Substitutions in a two-helix minibinder against the chemotaxis phosphatase CheX

The minibinder covers a patch of CheX, from Nocardioidaceae, that is largely nonpolar and rich in proline, with arginines and acidic residues at its edges. CheX belongs to a family of phosphatases that act on the response regulator CheY in bacterial chemotaxis. The structures and the binding outcomes below all come from computation; none was measured.

Target sequence: MTTTDTHLPVTKDVRDLLVGLLGKDVTLSPIGPLAPGPATPASVALYTDDSLQLRAVIACDLGFSARAAAALALMPPSSADAALEEGALDETLRDNLYEVLNIAASLFNVDDAPHVKLYDLHPAGPPLPPDVRVRTLTLGRREDLAVEIAGYGTGRLSIVLC

Starting binder sequence: MSKEELEYERLKEFLRVNKEMLREFKESVEKGDFDPSILLKQVEDSIKVIEKSGLKKYDKLLKEYKELAKEMREVVKKWRERQRKKRR

Predicted structure:
């Protein structure tokens, strides 16, 4: 059943998903918002309902993008560090990040909430389309999290409902 | 961090970023098809949030948001005029 309100995951559920998926201890804490731009590269995942209406976005700074992607595949932390130095994700890291964000759709899919799926991923590096960027700046129902992935390092993650 | 502290930090950061995006849009207005009314809508929504709060600590921030909205309305108006001329 679809409702009018997309579910905003609680921080515990976000942590548990990442721990289970990455096989690493993960610490989350609230911080100021991730605001993607030329000086702050970020990946943005778009989640739509069955009518292709945009319901949520997840923004990941380059740190989270590279480190979660590397951790998923048990790649060395130095692979993530290289992406940070380059300012972009290579194809392997992009594919791995896509998998993380595809599975993260389950965070929204609770009883009495609209079912959503990952519609598209704009990887960190290339400029974001302005309309995608604006959606990451939406006030209201959002979580802004600092993420520490054991063995890999830190990143920033924002979950924003539309 | 409290909900109120998080909201204040969000409003501050989004003001900064909306100014940045408006500047970028103005520098490339002849080349883009991006409708700037999306920026204006977000700034207007933020003004509503601040006004609903009624908190005096937001007075300076509200003034800055209102000044930005005024500037964005002029940019939207000019963009719409250019779109009408392109159609003719």
């Amino acid at each position: 059943m679809t409702t009018t309100d997309t579910h905003l995951p609680v921080t515990k559920d976000v942590r548990d998903l990442l721990v289970g998926l990455l096989g690493k201890d993960v610490t989350l804490s609230p911080i100021g918002p991730l605001a993607p731009g030329p000086a702050t590269p970020a990946s943005v995942a778009l989640y739509t309902d069955d009518s292709l209406q945009l319901r949520a976005v997840i923004a990941c700074d380059l740190g989270f993008s590279a480190r979660a992607a590397a951790a998923l595949a048990l790649m060395p932390p130095s692979s993530a560090d290289a992406a940070l130095e380059e300012g972009a994700l290579d194809e392997t890291l992009r594919d791995n990040l896509y998998e993380v964000l595809n599975i993260a759709a389950s965070l929204f899919n609770v009883d009495d909430a609209p079912h959503v799926k990952l519609y598209d991923l704009h990887p960190a590096g290339p400029p974001l389309p302005p309309d995608v960027r604006v959606r990451t700046l939406t006030l209201g129902r959002r979580e802004d999290l600092a993420v520490e992935i054991a063995g890999y390092g830190t990143g920033r993650l924002s979950i924003v409902l539309c | 961090m409290s909900k109120e502290e998080l909201e204040y930090e969000r409003l501050k950061e989004f003001l900064r970023v909306n100014k940045e995006m408006l500047r970028e849009f103005k520098e490339s207005v002849e080349k883009g098809d991006f409708d700037p009314s999306i920026l204006l809508k977000q700034v207007e929504d933020s003004i509503k949030v601040i006004e609903k709060s009624g908190l005096k600590k937001y007075d300076k921030l509200l003034k800055e948001y209102k000044e930005l909205a005024k500037e964005m309305r002029e940019v939207v108006k000019k963009w719409r005029e250019r779109q009408r001329k392109k159609r003719r």

The patch combines a loop running from P30 to T40 of the target, a helix containing P130, D131, R133 and V134, the L137 to G140 segment, and strand residues R142 and D144. In the starting model, helix 1 of the binder supplied most of the contacts. Its L6 lay against P30 and I31, L11 against L139, and F14 against P33, L137, L139 and R142. Binder R10 formed a salt bridge with D144 although it also sat near the like-charged R142, and binder E20 and E24 both paired with R133. F34, in the loop between the helices, covered P130 and D131, while I38 and Q42 on helix 2 reached V134 and L137.

1. The first mutant carried two helix 1 substitutions, R to Y at position 10 and E to K at position 20. It was predicted to bind much more weakly, and the starting design was kept. R10 had bridged to D144 and E20 to R133. Neither new side chain was placed reliably, but tyrosine cannot replace the positive charge, and lysine would probably repel R133. The two effects cannot be separated.

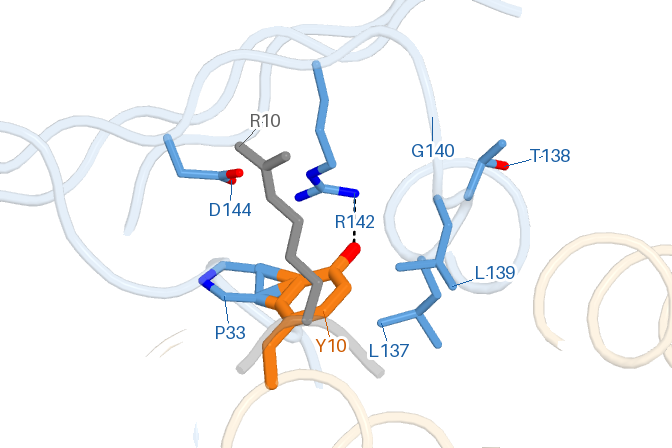
Close-up of R10Y, with the old side chain in gray, the new one in orange and target residues, including P33, L139, R142 and D144, in blue. Each close-up shows one of several predicted models, with close polar atoms joined by dashes; the text follows the consensus of the predictions, so the two can differ.

2. The next mutant had F to A at position 34, in the binder's interhelical loop. This substitution was predicted to diminish binding greatly and was not kept. The phenylalanine had rested on P130 and D131 of the target. The position of the alanine was uncertain in the model, but its small side chain offers far less nonpolar surface, which probably explains the loss.

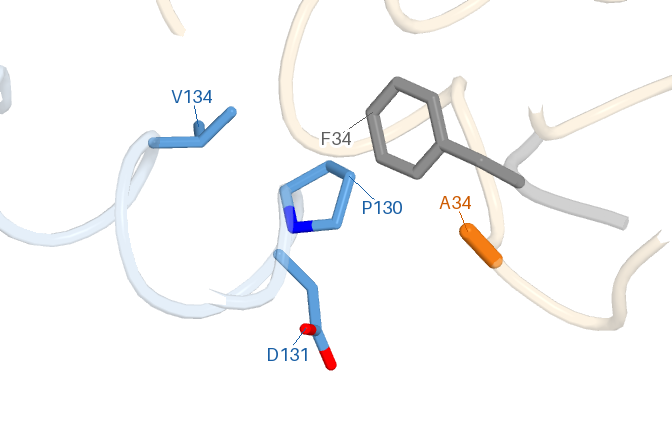
Close-up of F34A, with target residues P130, D131 and V134.

3. G to S at position 32 of the binder, in the same loop, was then tried alone. Predicted binding was about unchanged, so the best design so far remained the starting one. Neither glycine nor serine made a lasting contact with the target, which fits the lack of effect.

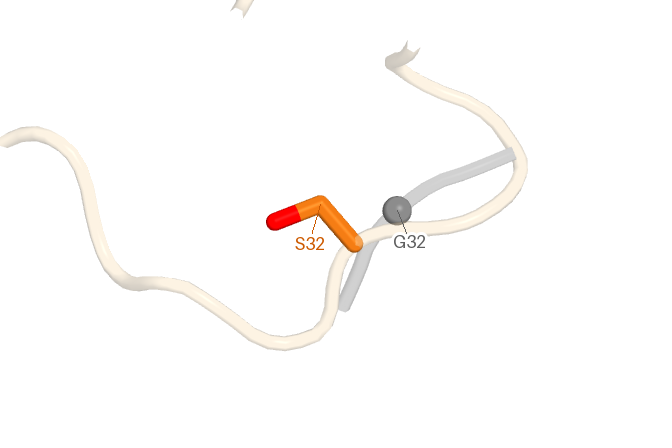
Close-up of G32S, with no target residue close enough to be drawn.

4. Two substitutions were combined in this mutant: K to R at position 26 on helix 1 and Q to V at position 42 on helix 2. The predicted effect was strongly negative, and neither was carried forward. K26 had no steady contact with the target, whereas Q42 lay against L137. Both new side chains were poorly resolved, so the contacts do not show which substitution, or whether the pair, was responsible.

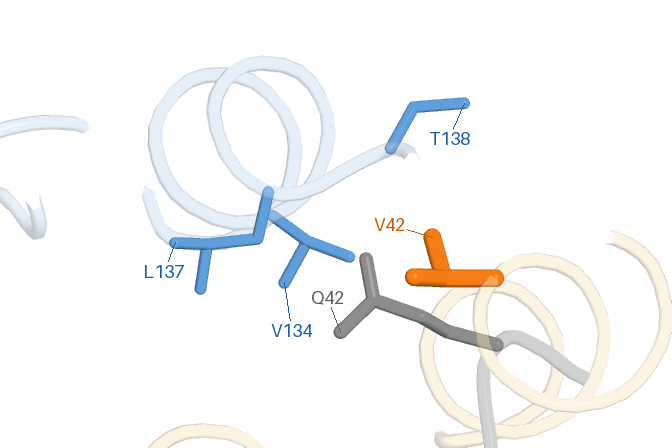
Close-up of Q42V, with target residues V134, L137 and T138.

5. Here two aromatic residues were changed together, F to Y at position 14 and F to Y at position 34. The double mutant was predicted to impair binding severely and was set aside. F14 had touched P33, L137, L139 and R142, and F34 had touched P130 and D131. Tyrosine keeps the ring but adds a polar hydroxyl, which may suit these mostly nonpolar surroundings poorly. Neither tyrosine had a dependable position, and the loss cannot be assigned to one of them.

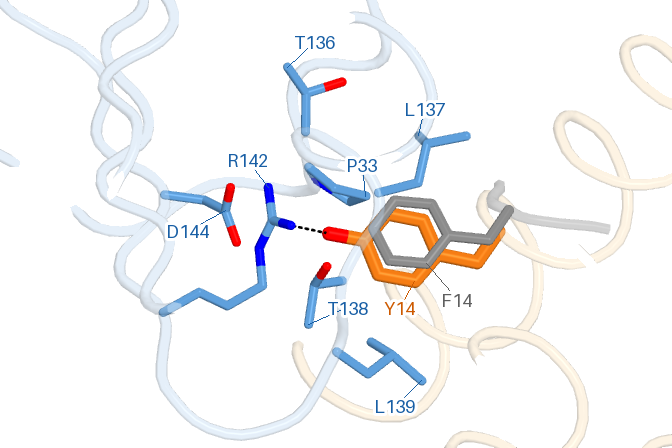
Close-up of F14Y, with target residues including P33, L137, L139 and R142.

6. Q to I at position 42 was tested as a single substitution on helix 2. Binding was predicted to be much weaker, and the glutamine stayed. It had lain against L137 of the target. Isoleucine gives up the polar amide, but its placement was unreliable, and the contacts do not explain so large a loss.

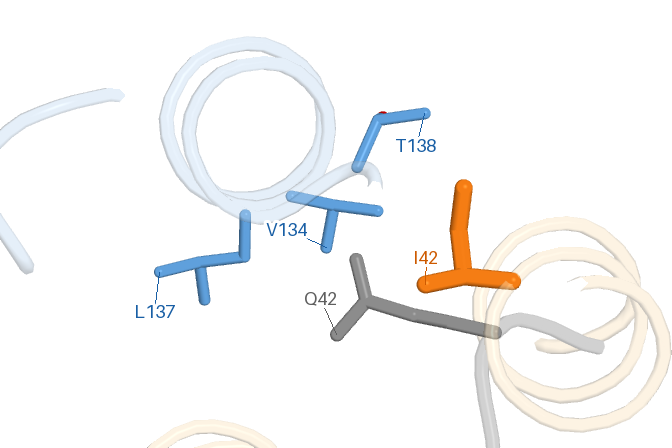
Close-up of Q42I, with target residues V134, L137 and T138.

7. S to H at position 46, one helical turn beyond Q42, was the next substitution. It was predicted to improve binding, and this mutant became the best design so far. The serine had made only slight contact with L139. The histidine side chain covered L139 and hydrogen-bonded to the backbone of L137. Its greater size and its ability to hydrogen-bond probably account for the gain.

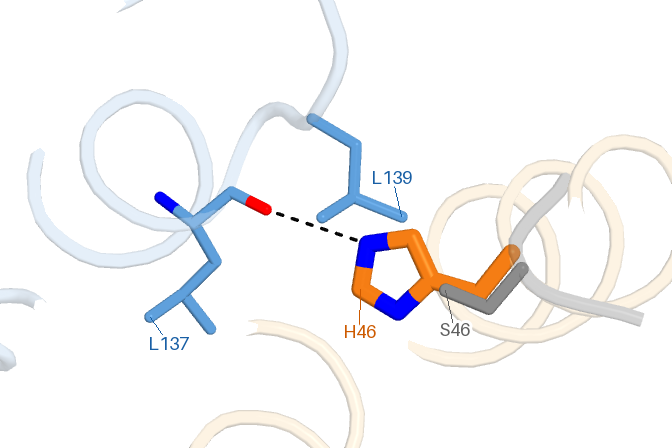
Close-up of S46H, with target residues L137 and L139.

8. On the H46 background, F to M at position 14 was combined with Q to E at position 42. The mutant was predicted to bind much more weakly, and both substitutions were dropped. M14 still touched P33 and L137 but lost L139 and R142. Q42 had hydrogen-bonded to the backbone of V134 and lain against V134 and L137; E42 instead met T138. Binder L39 gained V134, while I38 lost D131. Loss of the aromatic ring and the new negative charge are both plausible causes, and the pair does not separate them.

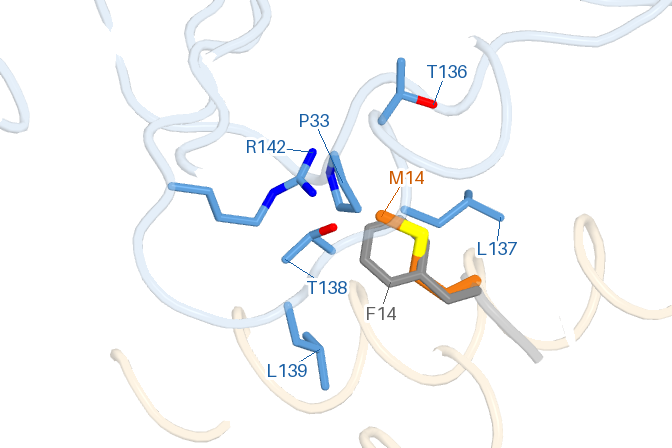
Close-up of F14M, with target residues including P33, L137, L139 and R142.

9. F to H at position 14 changed that helix 1 residue alone. The predicted effect was negative and large, so phenylalanine was retained. The histidine kept L137, adding a hydrogen bond to its backbone, but lost P33, L139 and R142. A smaller, more polar ring probably fills this nonpolar pocket less well, and the new hydrogen bond did not compensate.

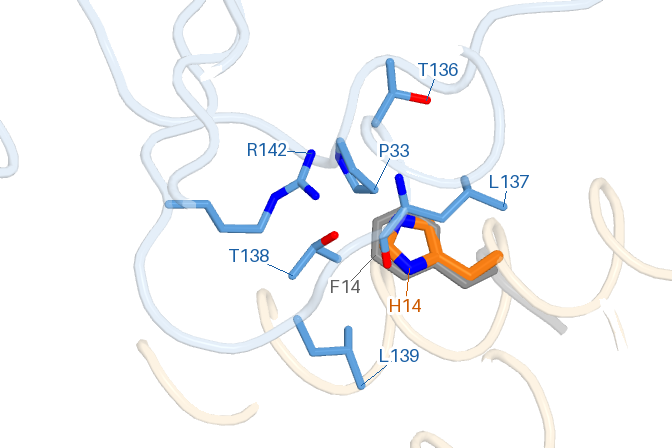
Close-up of F14H, with target residues including P33, L137, L139 and R142.

10. Q to V at position 42 was now made alone, with H46 present. Predicted binding stayed about the same, and Q42 was kept. Valine preserved the contacts with V134 and L137 but lost the glutamine's hydrogen bond to the V134 backbone. Elsewhere, binder F25 gained P130, E20 lost its salt bridge with R133, and M21 lost V134. The retained nonpolar contact may have offset the lost polar one. Because mutant 4 also carried R26 and lacked H46, this result does not settle what caused its loss.

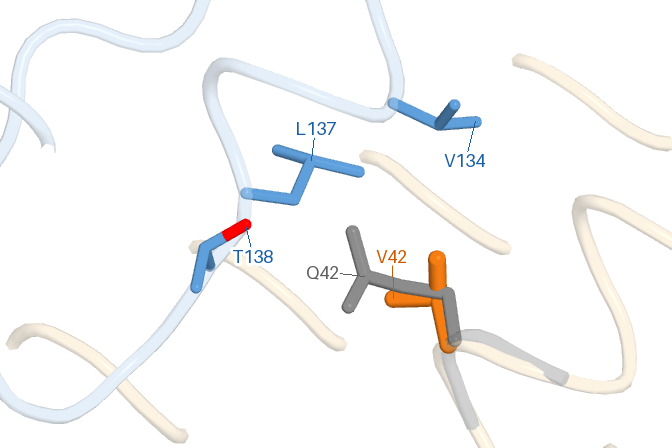
Close-up of Q42V in the later background, with target residues V134, L137 and T138.

11. L to F at position 11, on helix 1, was predicted to impair binding and was not adopted. Both side chains lay against L139 of the target. Around them, F25 gained P130 and L39 gained V134, while M21 lost P130. These contacts do not clearly explain the decline, though the bulkier aromatic ring may fit less well beside L139.

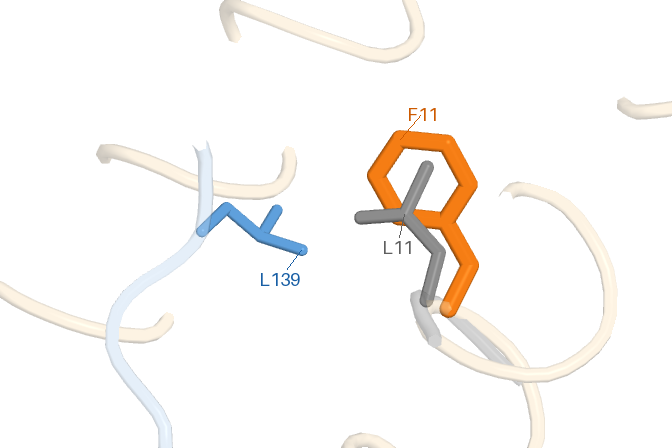
Close-up of L11F, with target residue L139.

12. This mutant joined E to W at position 20 with Q to Y at position 42, placing a large aromatic residue on each helix. Binding was predicted to diminish greatly, and the best design so far was unchanged. E20 had paired with R133, and Q42 had contacted V134 and L137. Tryptophan cannot supply the lost negative charge, and both new residues are much bulkier. Neither was modelled in a reliable position, so their shares of the loss remain unknown.

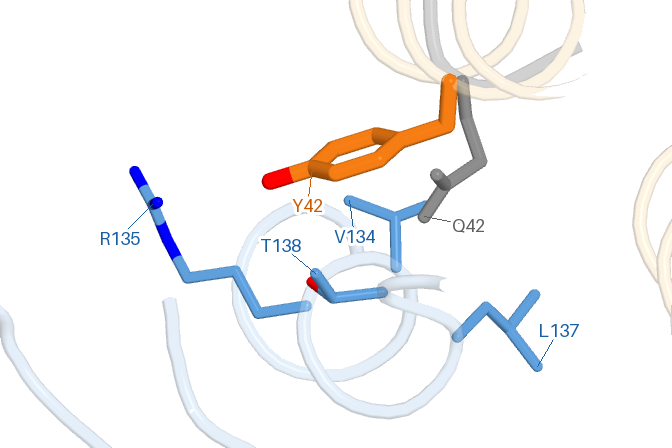
Close-up of Q42Y, with target residues V134, R135, L137 and T138.

13. L to A at position 6, near the start of helix 1, was predicted to weaken binding greatly, and the leucine remained. It had lain against P30 of the target; the alanine made no steady contact. F25 gained P130, but that did not make up the difference. The likely reason is the loss of nonpolar side-chain bulk.

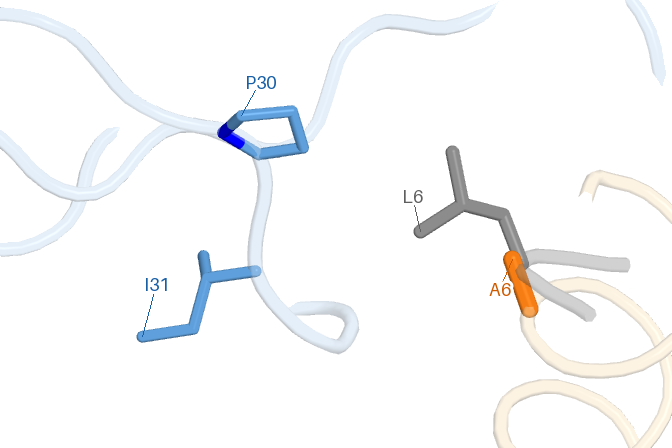
Close-up of L6A, with target residues P30 and I31.

14. Two helix 1 substitutions were paired here, E to L at position 9 and L to I at position 11. The mutant was predicted to bind more tightly and became the best design so far, with L9, I11 and H46 all carried forward. L9 lightly touched G32 and P33 of the target, where E9 had only grazed P33, and I11 kept the contact with L139. F25 gained P130, although E20 lost its salt bridge with R133 and M21 lost P130 and V134. Replacing a charge with a nonpolar side chain beside this loop may have helped, but the gain belongs to the pair.

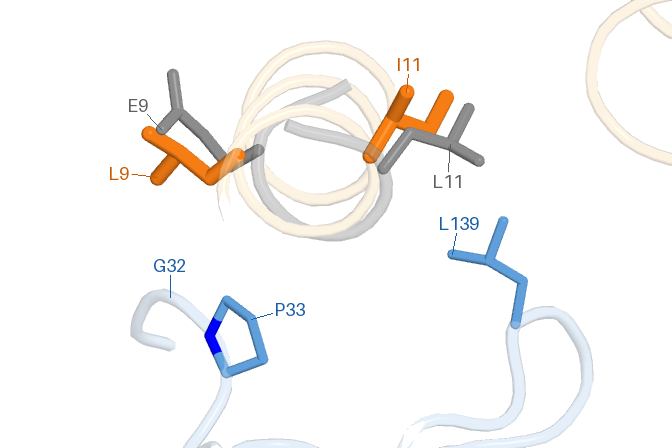
Close-up of L11I and E9L, with target residues G32, P33 and L139.

15. H to A at position 46 tested the earlier histidine in this new background. Predicted binding was about the same, and H46 was kept. Alanine lost the hydrogen bond to the L137 backbone and touched L139 only lightly. Meanwhile I50 gained L139, and I38 exchanged V134 for P130. These shifts may have compensated, which leaves the value of H46 less certain than mutant 7 suggested.

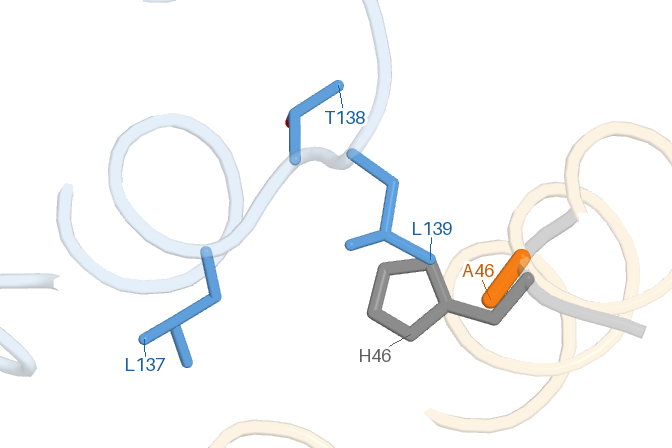
Close-up of H46A, with target residues L137, T138 and L139.

16. L to S at position 6 was predicted to diminish binding, and leucine was again retained. L6 had covered P30 and I31, whereas S6 made no steady contact. Binder M1 moved onto both target residues, yet the predicted loss remained. A small polar side chain is probably a poor substitute for leucine at this nonpolar site.

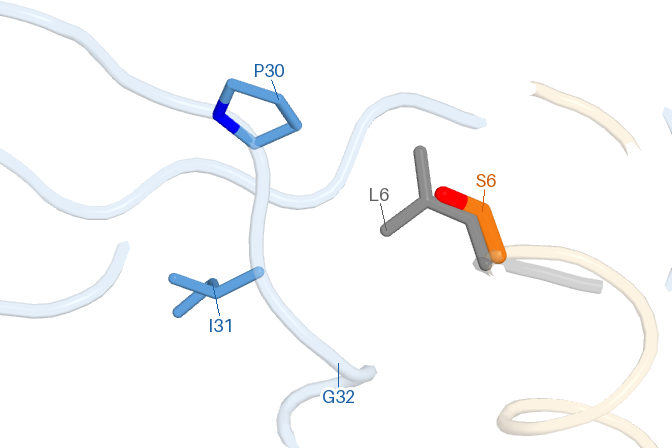
Close-up of L6S, with target residues P30, I31 and G32.

17. E to V at position 24, on helix 1, had a negative predicted effect and was not carried forward. The glutamate had lain against P38 and formed a salt bridge with R133; the valine did neither. E20 regained a salt bridge with R133, and M21 regained P130 and V134, but without restoring predicted binding. Loss of the negative charge at position 24 is a likely contributor.

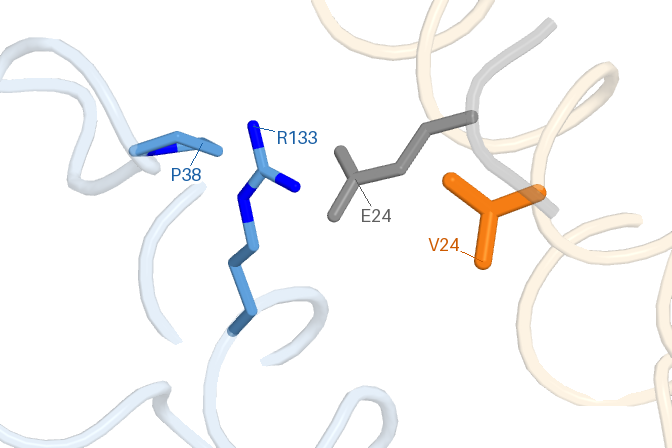
Close-up of E24V, with target residues P38 and R133.

18. L to D at position 39, on helix 2, was predicted to boost binding, and the mutant became the best design so far. L39 had touched V134 only lightly, whereas D39 formed a salt bridge with R133. E13, F14 and V17 of the binder all gained A35, while V17 lost L137, E24 lost its salt bridge with R133, and F25 lost P130. The new pairing of opposite charges probably contributed to the gain.

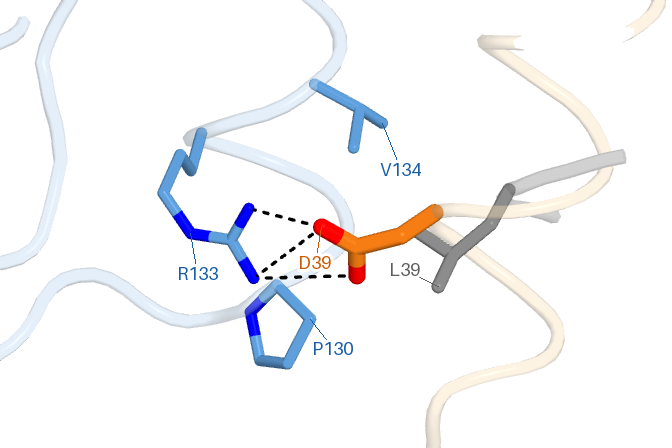
Close-up of L39D, with target residues P130, R133 and V134.

The best design overall was this last mutant, which carries L9, I11, D39 and H46. It was predicted to bind far more tightly than the starting design, and its interface was modelled with confidence.

Final binder sequence: MSKEELEYLRIKEFLRVNKEMLREFKESVEKGDFDPSIDLKQVEDHIKVIEKSGLKKYDKLLKEYKELAKEMREVVKKWRERQRKKRR

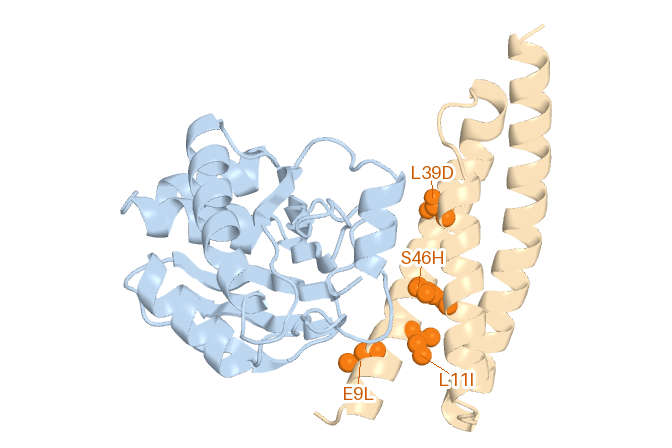
The whole final complex, with the target in pale blue, the binder in pale orange and the side chains that differ from the start as orange spheres.

The predictions favor a binder whose first helix presents nonpolar side chains to the proline-rich loop and to L137 and L139 of the target. Position 6 needs a leucine-sized nonpolar residue over P30 and I31, since alanine and serine both lost predicted binding. Position 14 favors phenylalanine: histidine alone was much worse, and tyrosine and methionine failed in combinations. Position 34 also favors phenylalanine, with a clear warning against alanine and a less certain one against tyrosine. At position 11 an aliphatic residue is preferred to phenylalanine, and isoleucine did well together with L9.

R133 of the target calls for a nearby acidic side chain. D39 filled that role in the final model, where E20 and E24 instead lay against P38. Removing the charge at position 24 was unfavorable before D39 was present, while lysine and tryptophan at position 20 were tested only in pairs. R10, which bridges to D144, is worth keeping, although its replacement was never tested alone.

Helix 2 gives more conditional lessons. At position 42, glutamine was the safe choice; valine matched it once H46 was present, isoleucine was much worse before then, and glutamate and tyrosine appeared only in losing pairs. Histidine at position 46 helped when introduced, but alanine later performed about equally well. Above all, the predictions advise against shrinking the nonpolar side chains at positions 6 and 34, or trading the phenylalanine at position 14 for a more polar ring.